Design review of a minibinder against CcmA

A tryptophan, with a phenylalanine and a methionine on the same helix, marks this site on the heme ABC exporter ATP-binding protein CcmA from Candidatus Paracaedibacteraceae. All structures and outcomes here are computed predictions rather than measurements, and real binding may differ.

Target sequence: MGDALISNPLLHINNLSVFRDDTPILIDLSLTIKSGDWVVIRGRNGCGKSTLLKTIVGLVQPTTGGISISDYAYLGHSNGLRDSMTVGQHLKFMANWFKEPLQSTPVDHLKDLYIHQLSAGLKRQLALSQFILCHRPLWIMDEPLDNLDTQSRDFFLSIMQNHIKKGGAILQTSHELIPMSGVKEFFLDQMK

Starting design, a helical minibinder of 63 residues: MDYYEKMKEVFEELKEDGSANPNNSGIGMAIIAKLDVDIDDLELLEELKEILKEIFEEYLEEQ

In silico complex, binder last:
Amino acid sequence: MGDALISNPLLHINNLSVFRDDTPILIDLSLTIKSGDWVVIRGRNGCGKSTLLKTIVGLVQPTTGGISISDYAYLGHSNGLRDSMTVGQHLKFMANWFKEPLQSTPVDHLKDLYIHQLSAGLKRQLALSQFILCHRPLWIMDEPLDNLDTQSRDFFLSIMQNHIKKGGAILQTSHELIPMSGVKEFFLDQMK
Amino acid sequence: MDYYEKMKEVFEELKEDGSANPNNSGIGMAIIAKLDVDIDDLELLEELKEILKEIFEEYLEEQ
């Protein structure tokens, strides 16, 4: 009960504020994520969801407050792919970059295709494959399931659920309800 | 070769869309393409990851 959360959270945000040119984007936010937590950031478009994720992963500097974070894997709104590489080269690179064994992914059958040949949905599936390969305890994702057909969406939801069952954690944004029990919502209220 | 300067160029290209995070494989892909590095050279990949962390820390300090 609670000891791992107190002693060893995967993410701890303490009174975080972010301003851009004196305009408040995020005001006095606190959030703690522990093993087994699946947290979905909710709010209207333009309320700072992507800014919060970027701040958590260090791409935006807090104006005030602090962030403590464990090892994580991150997928932003961009897929982080290079059109000149093949799917197979990308998968091999991810395994080597994370120092993990190459594992089966849903895009293995496309290994010989160049990334520029992929649809938006297939590019998203390839980008999501890092989470199968990375073995990081915290996954941070901006709208991870956008552009996926139903079958691919269900497959990655099952991967995400298994990650939680194994004691991992997820922080994500989503326009839609995540159909899993125990998902916690974090609402970004508009602050002035 | 001074990888730092070429990797800084890649970082600047990618930072706005979120791909410039060391925990995302996207920056590594850009590095491989820019530097013509063998993706199987694991020792070099580790060296490049350390340089990328240094660049990222400098970026954070400048913000």

Substitutions are always in the binder, and each variant is compared with its parent, the best design up to that point. The first parent is the starting design, which cannot be placed on the target with confidence.

N23I/D40E/E46K is inferior to the starting design by the score and is dropped. It alters two loop residues and reverses a charge on helix 3, but neither design docks reliably, so contacts cannot explain the difference.

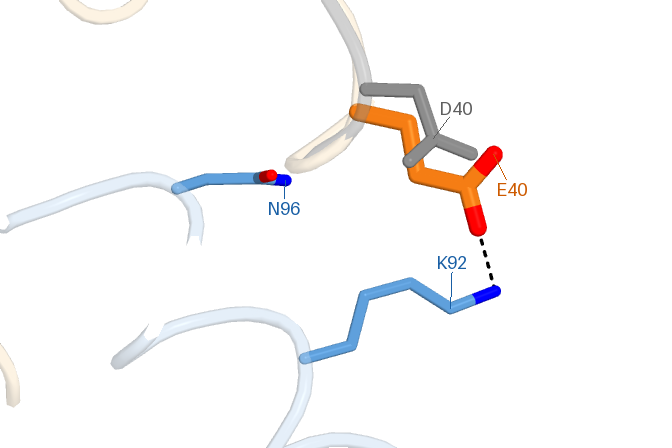
D40E with target K92 and N96, showing the old side chain in gray, the new one in orange and target residues in blue. Throughout, dashed lines are the polar contacts of just the one model drawn; the text follows the consensus of the predictions, so the two can differ.

S19T/S25F/A33E is far superior by the score and becomes the parent. A defined pose appears, with F25 on binder helix 2 lying against target H90, F93, M94, W97, F98 and Q130, a largely nonpolar patch suited to a phenyl ring. On the same helix, E33 forms a salt bridge with target R82 and a hydrogen bond to S84, while loop residue T19 only grazes target S78 and G80. F25 and E33 look like the main contributors, though neither is isolated here.

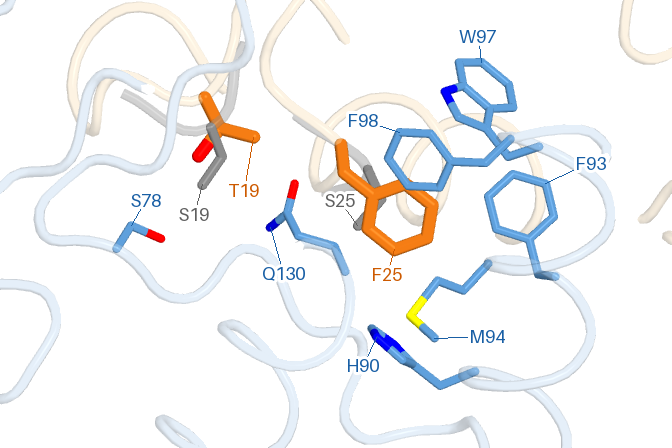
S25F and S19T with target S78, H90, F93, M94, W97, F98 and Q130.

E16Q/A30I/E33G is far inferior by the score. Glycine gives up the salt bridge and the bond to target S84, leaving a backbone hydrogen bond to R82, and may also loosen helix 2. I30 meets target G80 where alanine met R82, and Q16 on helix 1 has no lasting contact.

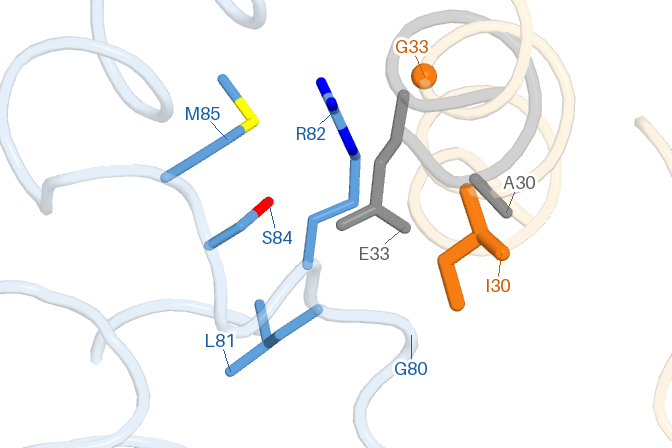
E33G and A30I with target G80, R82 and S84.

By the score, I32L/E33I/E46W is far inferior. The parent rests I32 on target M85 and F93, E33 on R82 and E46 on K99, whereas the variant has no dependable pose. Removing two acids beside basic target residues is a plausible cause.

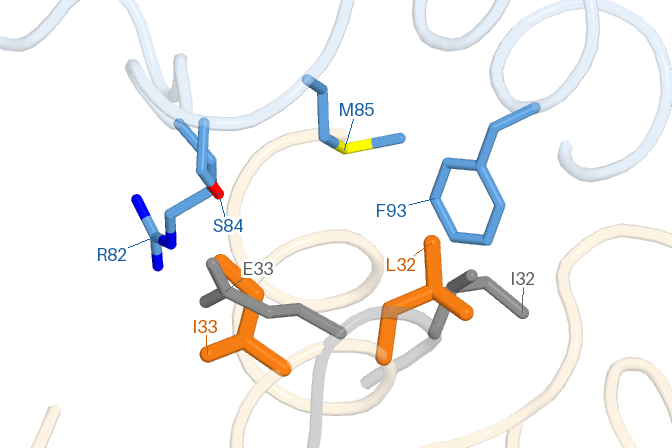
E33I and I32L with target R82, S84, M85 and F93.

G26E/E33L/D40P is also far inferior by the score, and its placement is uncertain. Leucine cannot pair with the charge of target R82, and proline cannot reproduce the salt bridge and hydrogen bond from loop residue D40 to target K92 and N96. Glutamate at binder position 26 may also crowd target G80.

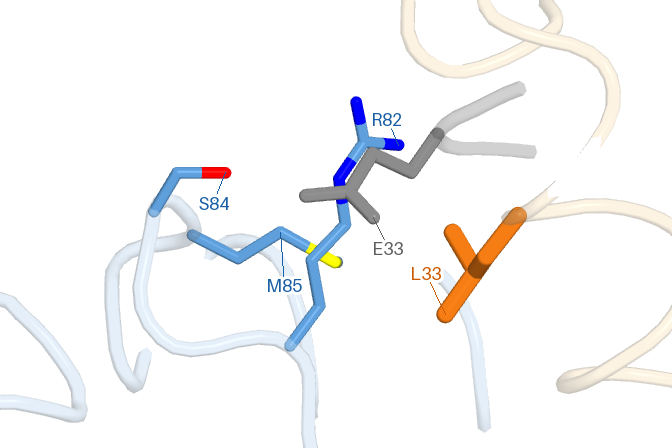
E33L with target R82, S84 and M85.

E33W alone is inferior by the score. The indole lies against target M85, Q89 and F93, abandoning the glutamate's links to R82 and S84. Added nonpolar contact apparently does not repay the loss of that polar pairing.

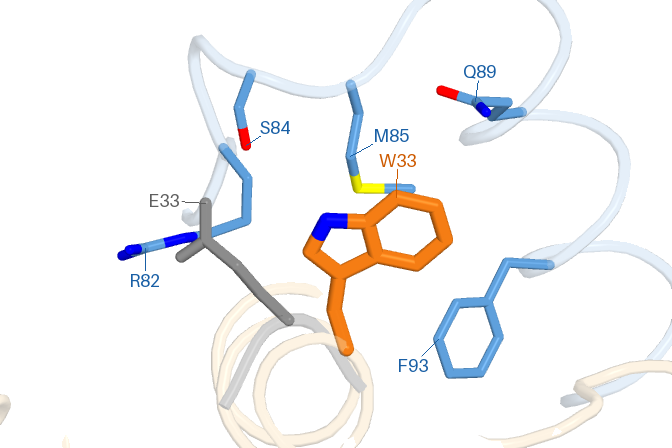
E33W with target R82, S84, M85, Q89 and F93.

F25M/D40R/E46D is about level by the score, so the parent stays. Flexible, nonpolar M25 covers the phenylalanine's patch except for target F98. R40 loses the salt bridge to target K92, while D46 gains one to K99, so gains and losses may cancel.

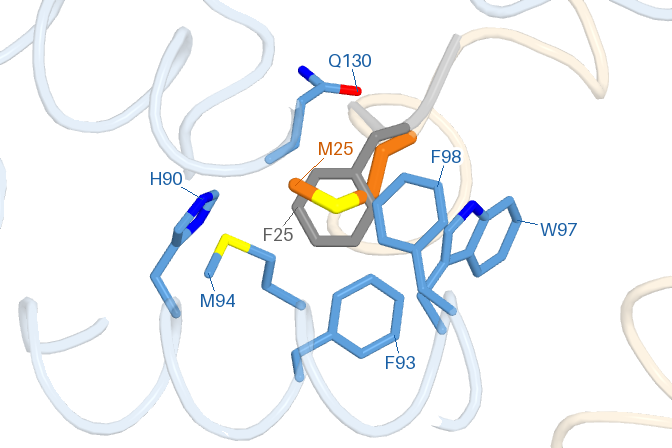
F25M with target H90, F93, M94, W97, F98 and Q130.

E16D/N23R/D40G proves far inferior by the score and no longer docks convincingly. In the parent, loop residue N23 hydrogen-bonds to target Y72 and R136 and pairs its backbone with that of Y74. Arginine may be too long there, or be repelled by R136, while G40 removes the acid facing target K92.

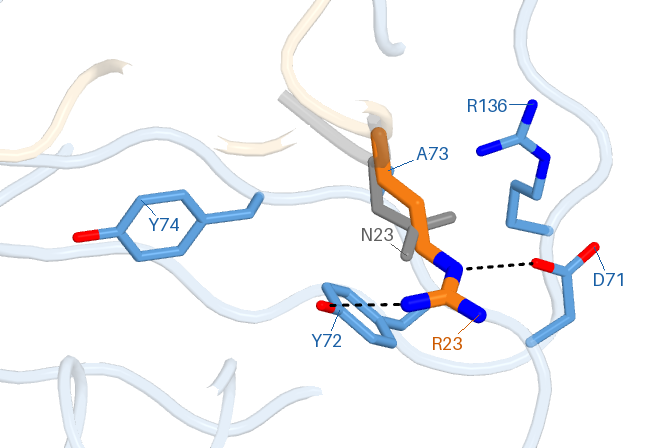
N23R with target Y72, Y74 and R136.

I32V alone is superior by the score and is carried forward. The smaller helix 2 side chain still touches target M85 and F93. Elsewhere, binder F25 trades target H90, W97 and F98 for L81, binder I39 reaches target Q89, and binder F56 reaches target G58. Trimming one carbon seems to let the binder settle differently.

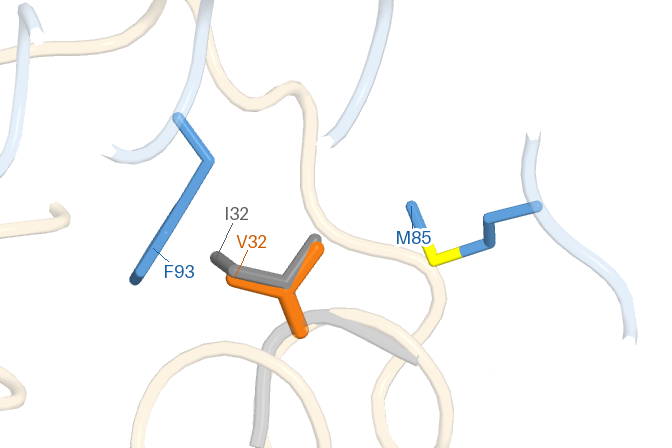
I32V with target M85 and F93.

D17L/F25L/M29W is far inferior to this new parent by the score. L25 leaves target L81 and Q130 for W97 and F98. On the same helix, W29 keeps methionine's partners and adds target Q89 and a hydrogen bond to H90, yet binder A30 and E33 no longer press against target R82, perhaps displaced by its bulk. L17, like the aspartate, merely brushes target S78.

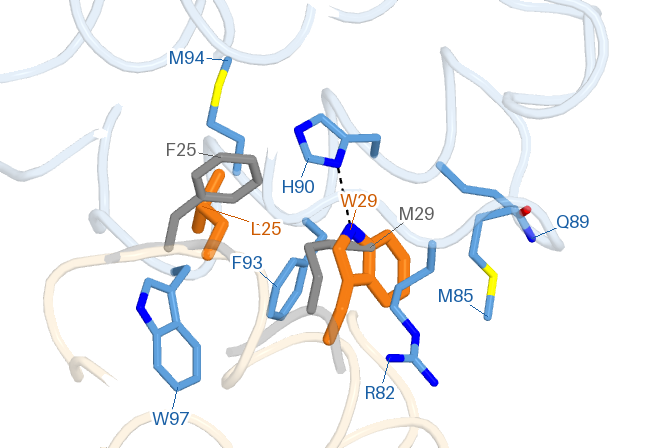
F25L and M29W with target R82, Q89, H90, F93 and W97.

With F25P/M29L/E33A, the design is far inferior by the score. P25 loses target L81 and F93, L29 loses target H90, and A33 holds no stable contact. The backbone bond from binder N23 to target Y74 also goes. Helix 2 probably fills the site too sparsely.

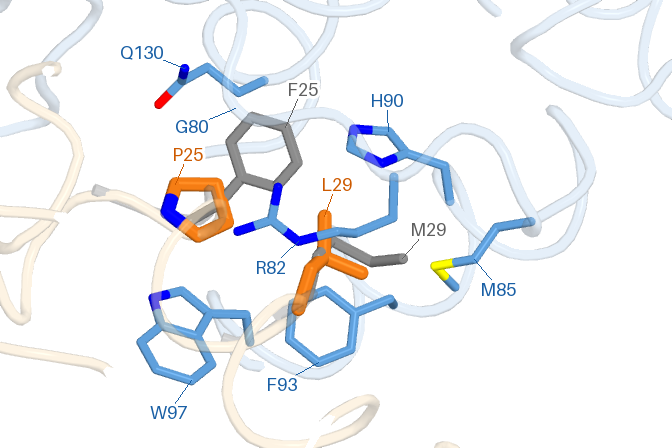
F25P and M29L with target R82, M85, H90, F93 and Q130.

N23L/V32L/K49R comes out far inferior by the score and adopts a different pose. L23 leaves the target strand at Y72 and Y74 for a backbone bond to W97. L32 loses target M85, and R49 on helix 3 adds target F93 and N96. Losing asparagine's amide may free the loop, but the shift obscures individual effects.

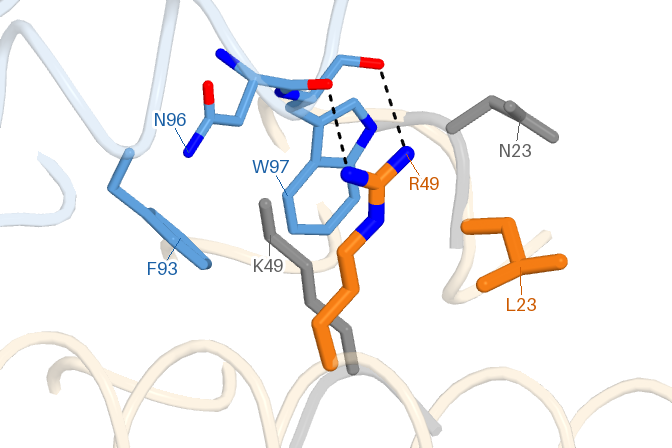
N23L and K49R with target F93, N96 and W97, the old binder laid onto the new pose.

K15L/I27L/V37I is superior by the score and becomes the parent. These positions, in helix 1, helix 2 and the following loop, have no persistent target contact before or after. Binder L52 gains target W97, while binder Y59 loses a hydrogen bond to the backbone of target L59. The contacts explain little, though altered packing within the binder is one possibility.

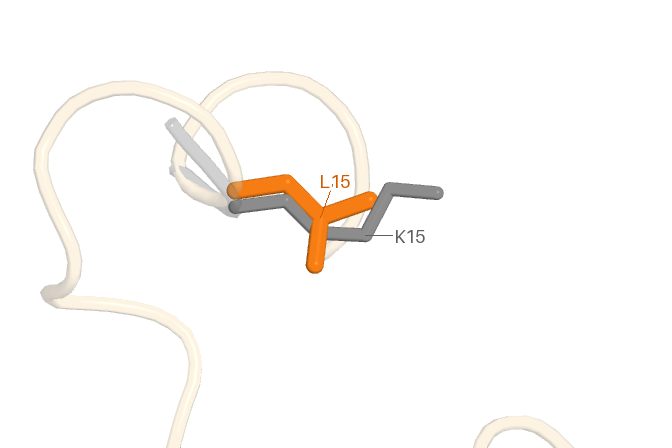
K15L, with no target residue near enough to draw.

N24M/E33L/L60S is far inferior by the score. M24 loses the loop asparagine's hydrogen bond to the backbone of target Y74, and binder N21 and N23 lose bonds to target Y72. L33 still touches target R82 and M85 but makes no polar links. A new bond from S60 on helix 3 to the backbone of target G58 apparently cannot compensate.

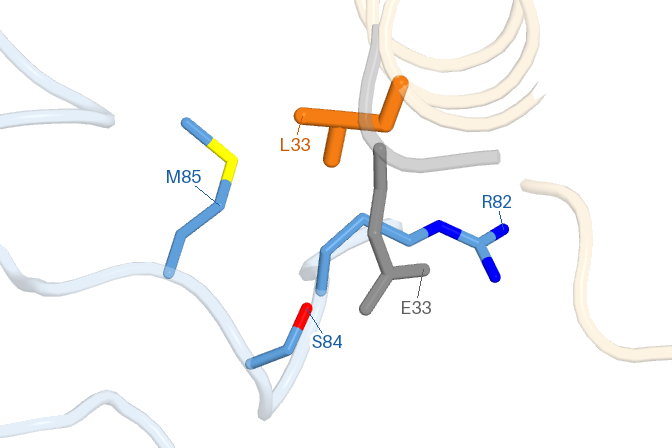
E33L beside target R82, S84 and M85.

On its own, L14W is far inferior by the score. This helix 1 residue goes from skimming target R82 to resting on G80, and binder E33 loses contact with target M85. Such modest changes hardly explain so large a drop, although the indole may be too bulky here.

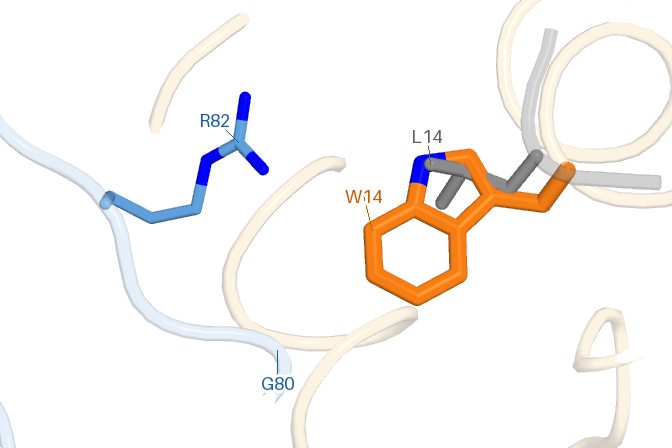
L14W with target G80 and R82.

T19S/F25S/E33A, which restores three starting residues, is far inferior by the score. S25 touches only target F98, A33 touches target R82 without a salt bridge, and S19 remains marginal. This supports the inference that F25 and E33 anchor helix 2, without separating their roles.

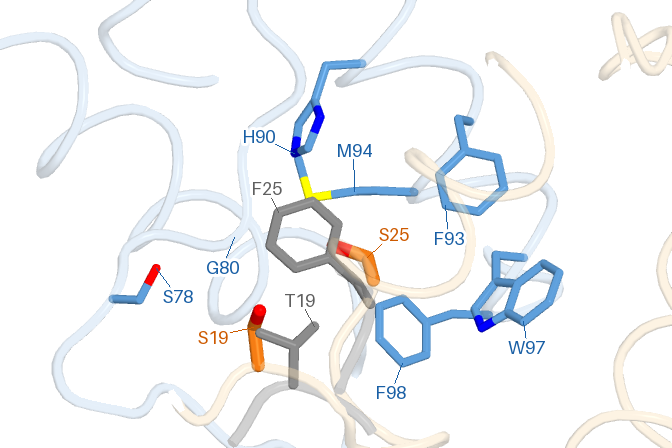
F25S and T19S with target S78, G80, F93, M94 and F98.

By the score, F25W/L45F/L60K is far inferior. W25 touches more of the nonpolar patch and hydrogen-bonds to target Q130, but binder N23 and N24 lose their bonds to target Y74. On helix 3, F45 moves from target N96 and W97 to F93, and K60 from target G58 to Q61. The larger side chains may lever the loop off the strand.

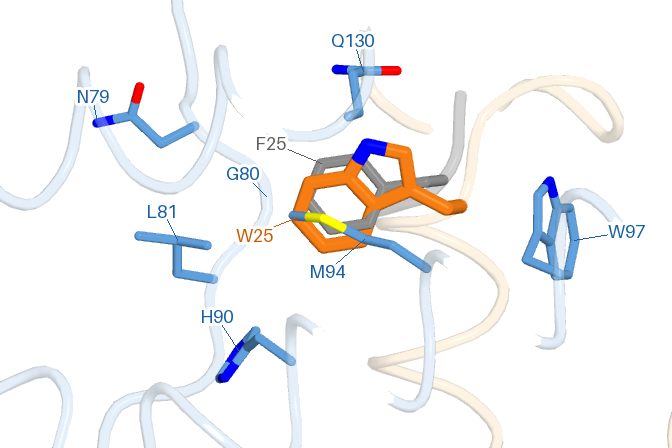
F25W with target L81, H90, M94, W97 and Q130.

The single substitution F56N is far inferior by the score. The helix 3 phenylalanine only lightly touches target V57, G58 and L59, and asparagine adds a hydrogen bond to the G58 backbone. However, binder N23 and N24 lose their bonds to target Y74, and binder L52 leaves target W97. The ring probably supports the binder's own shape.

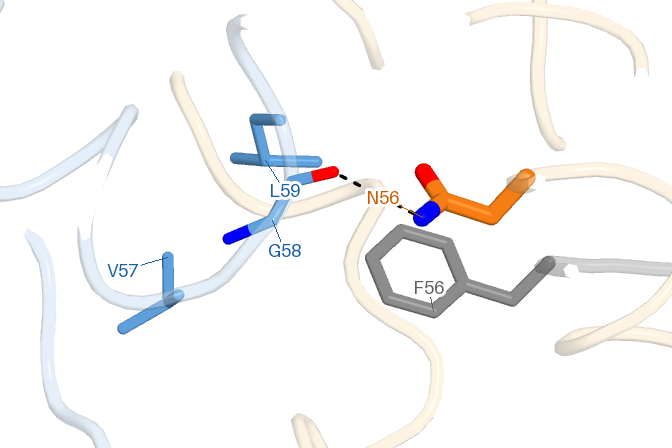
F56N with target V57, G58 and L59.

The best design overall carries K15L/S19T/S25F/I27L/I32V/A33E/V37I. It is far superior to the start by the score, and its predicted interface is confident.

Final sequence: MDYYEKMKEVFEELLEDGTANPNNFGLGMAIVEKLDIDIDDLELLEELKEILKEIFEEYLEEQ

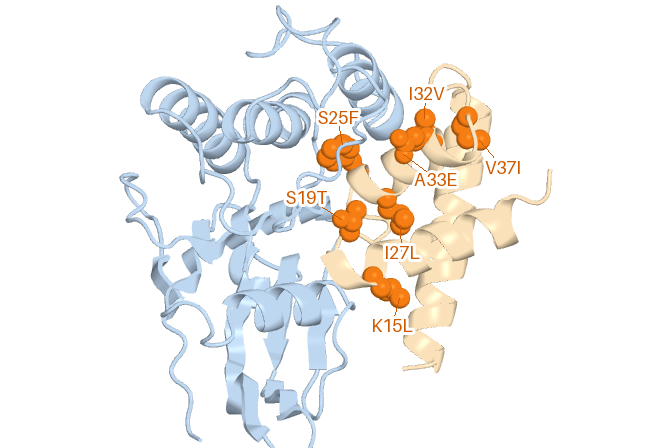
The final complex, with the target pale blue, the binder pale orange and side chains that differ from the start as orange spheres.

The predictions favor a binder whose helix 2 combines nonpolar packing with a charge pair. Position 25 suits phenylalanine against target L81, F93, M94 and Q130, with methionine a possible alternative. Position 33 suits glutamate, facing target R82 and S84, and every variant that replaces it is inferior by the score. Between them, binder M29 and V32 cover target F93, with valine preferred to isoleucine at position 32.

Around that helix, the modelled interface uses binder asparagines 21, 23 and 24 to hydrogen-bond with the target strand at Y72 and Y74. Binder I39 and D40 meet target K92 and N96, although the acid may be replaceable, and binder L45, K49 and L52 gather around target W97. The predictions also favor keeping binder L14 and F56, and L15, L27 and I37 as a set, despite little direct contact. They disfavor tryptophan at binder positions 14 and 33 and, judging from combined substitutions only, small residues at 25, tryptophan at 25 or 29, and replacing the asparagine at 23 or 24. New contacts that cost the R82 pairing or the bonds to the target strand are expected to be a poor trade.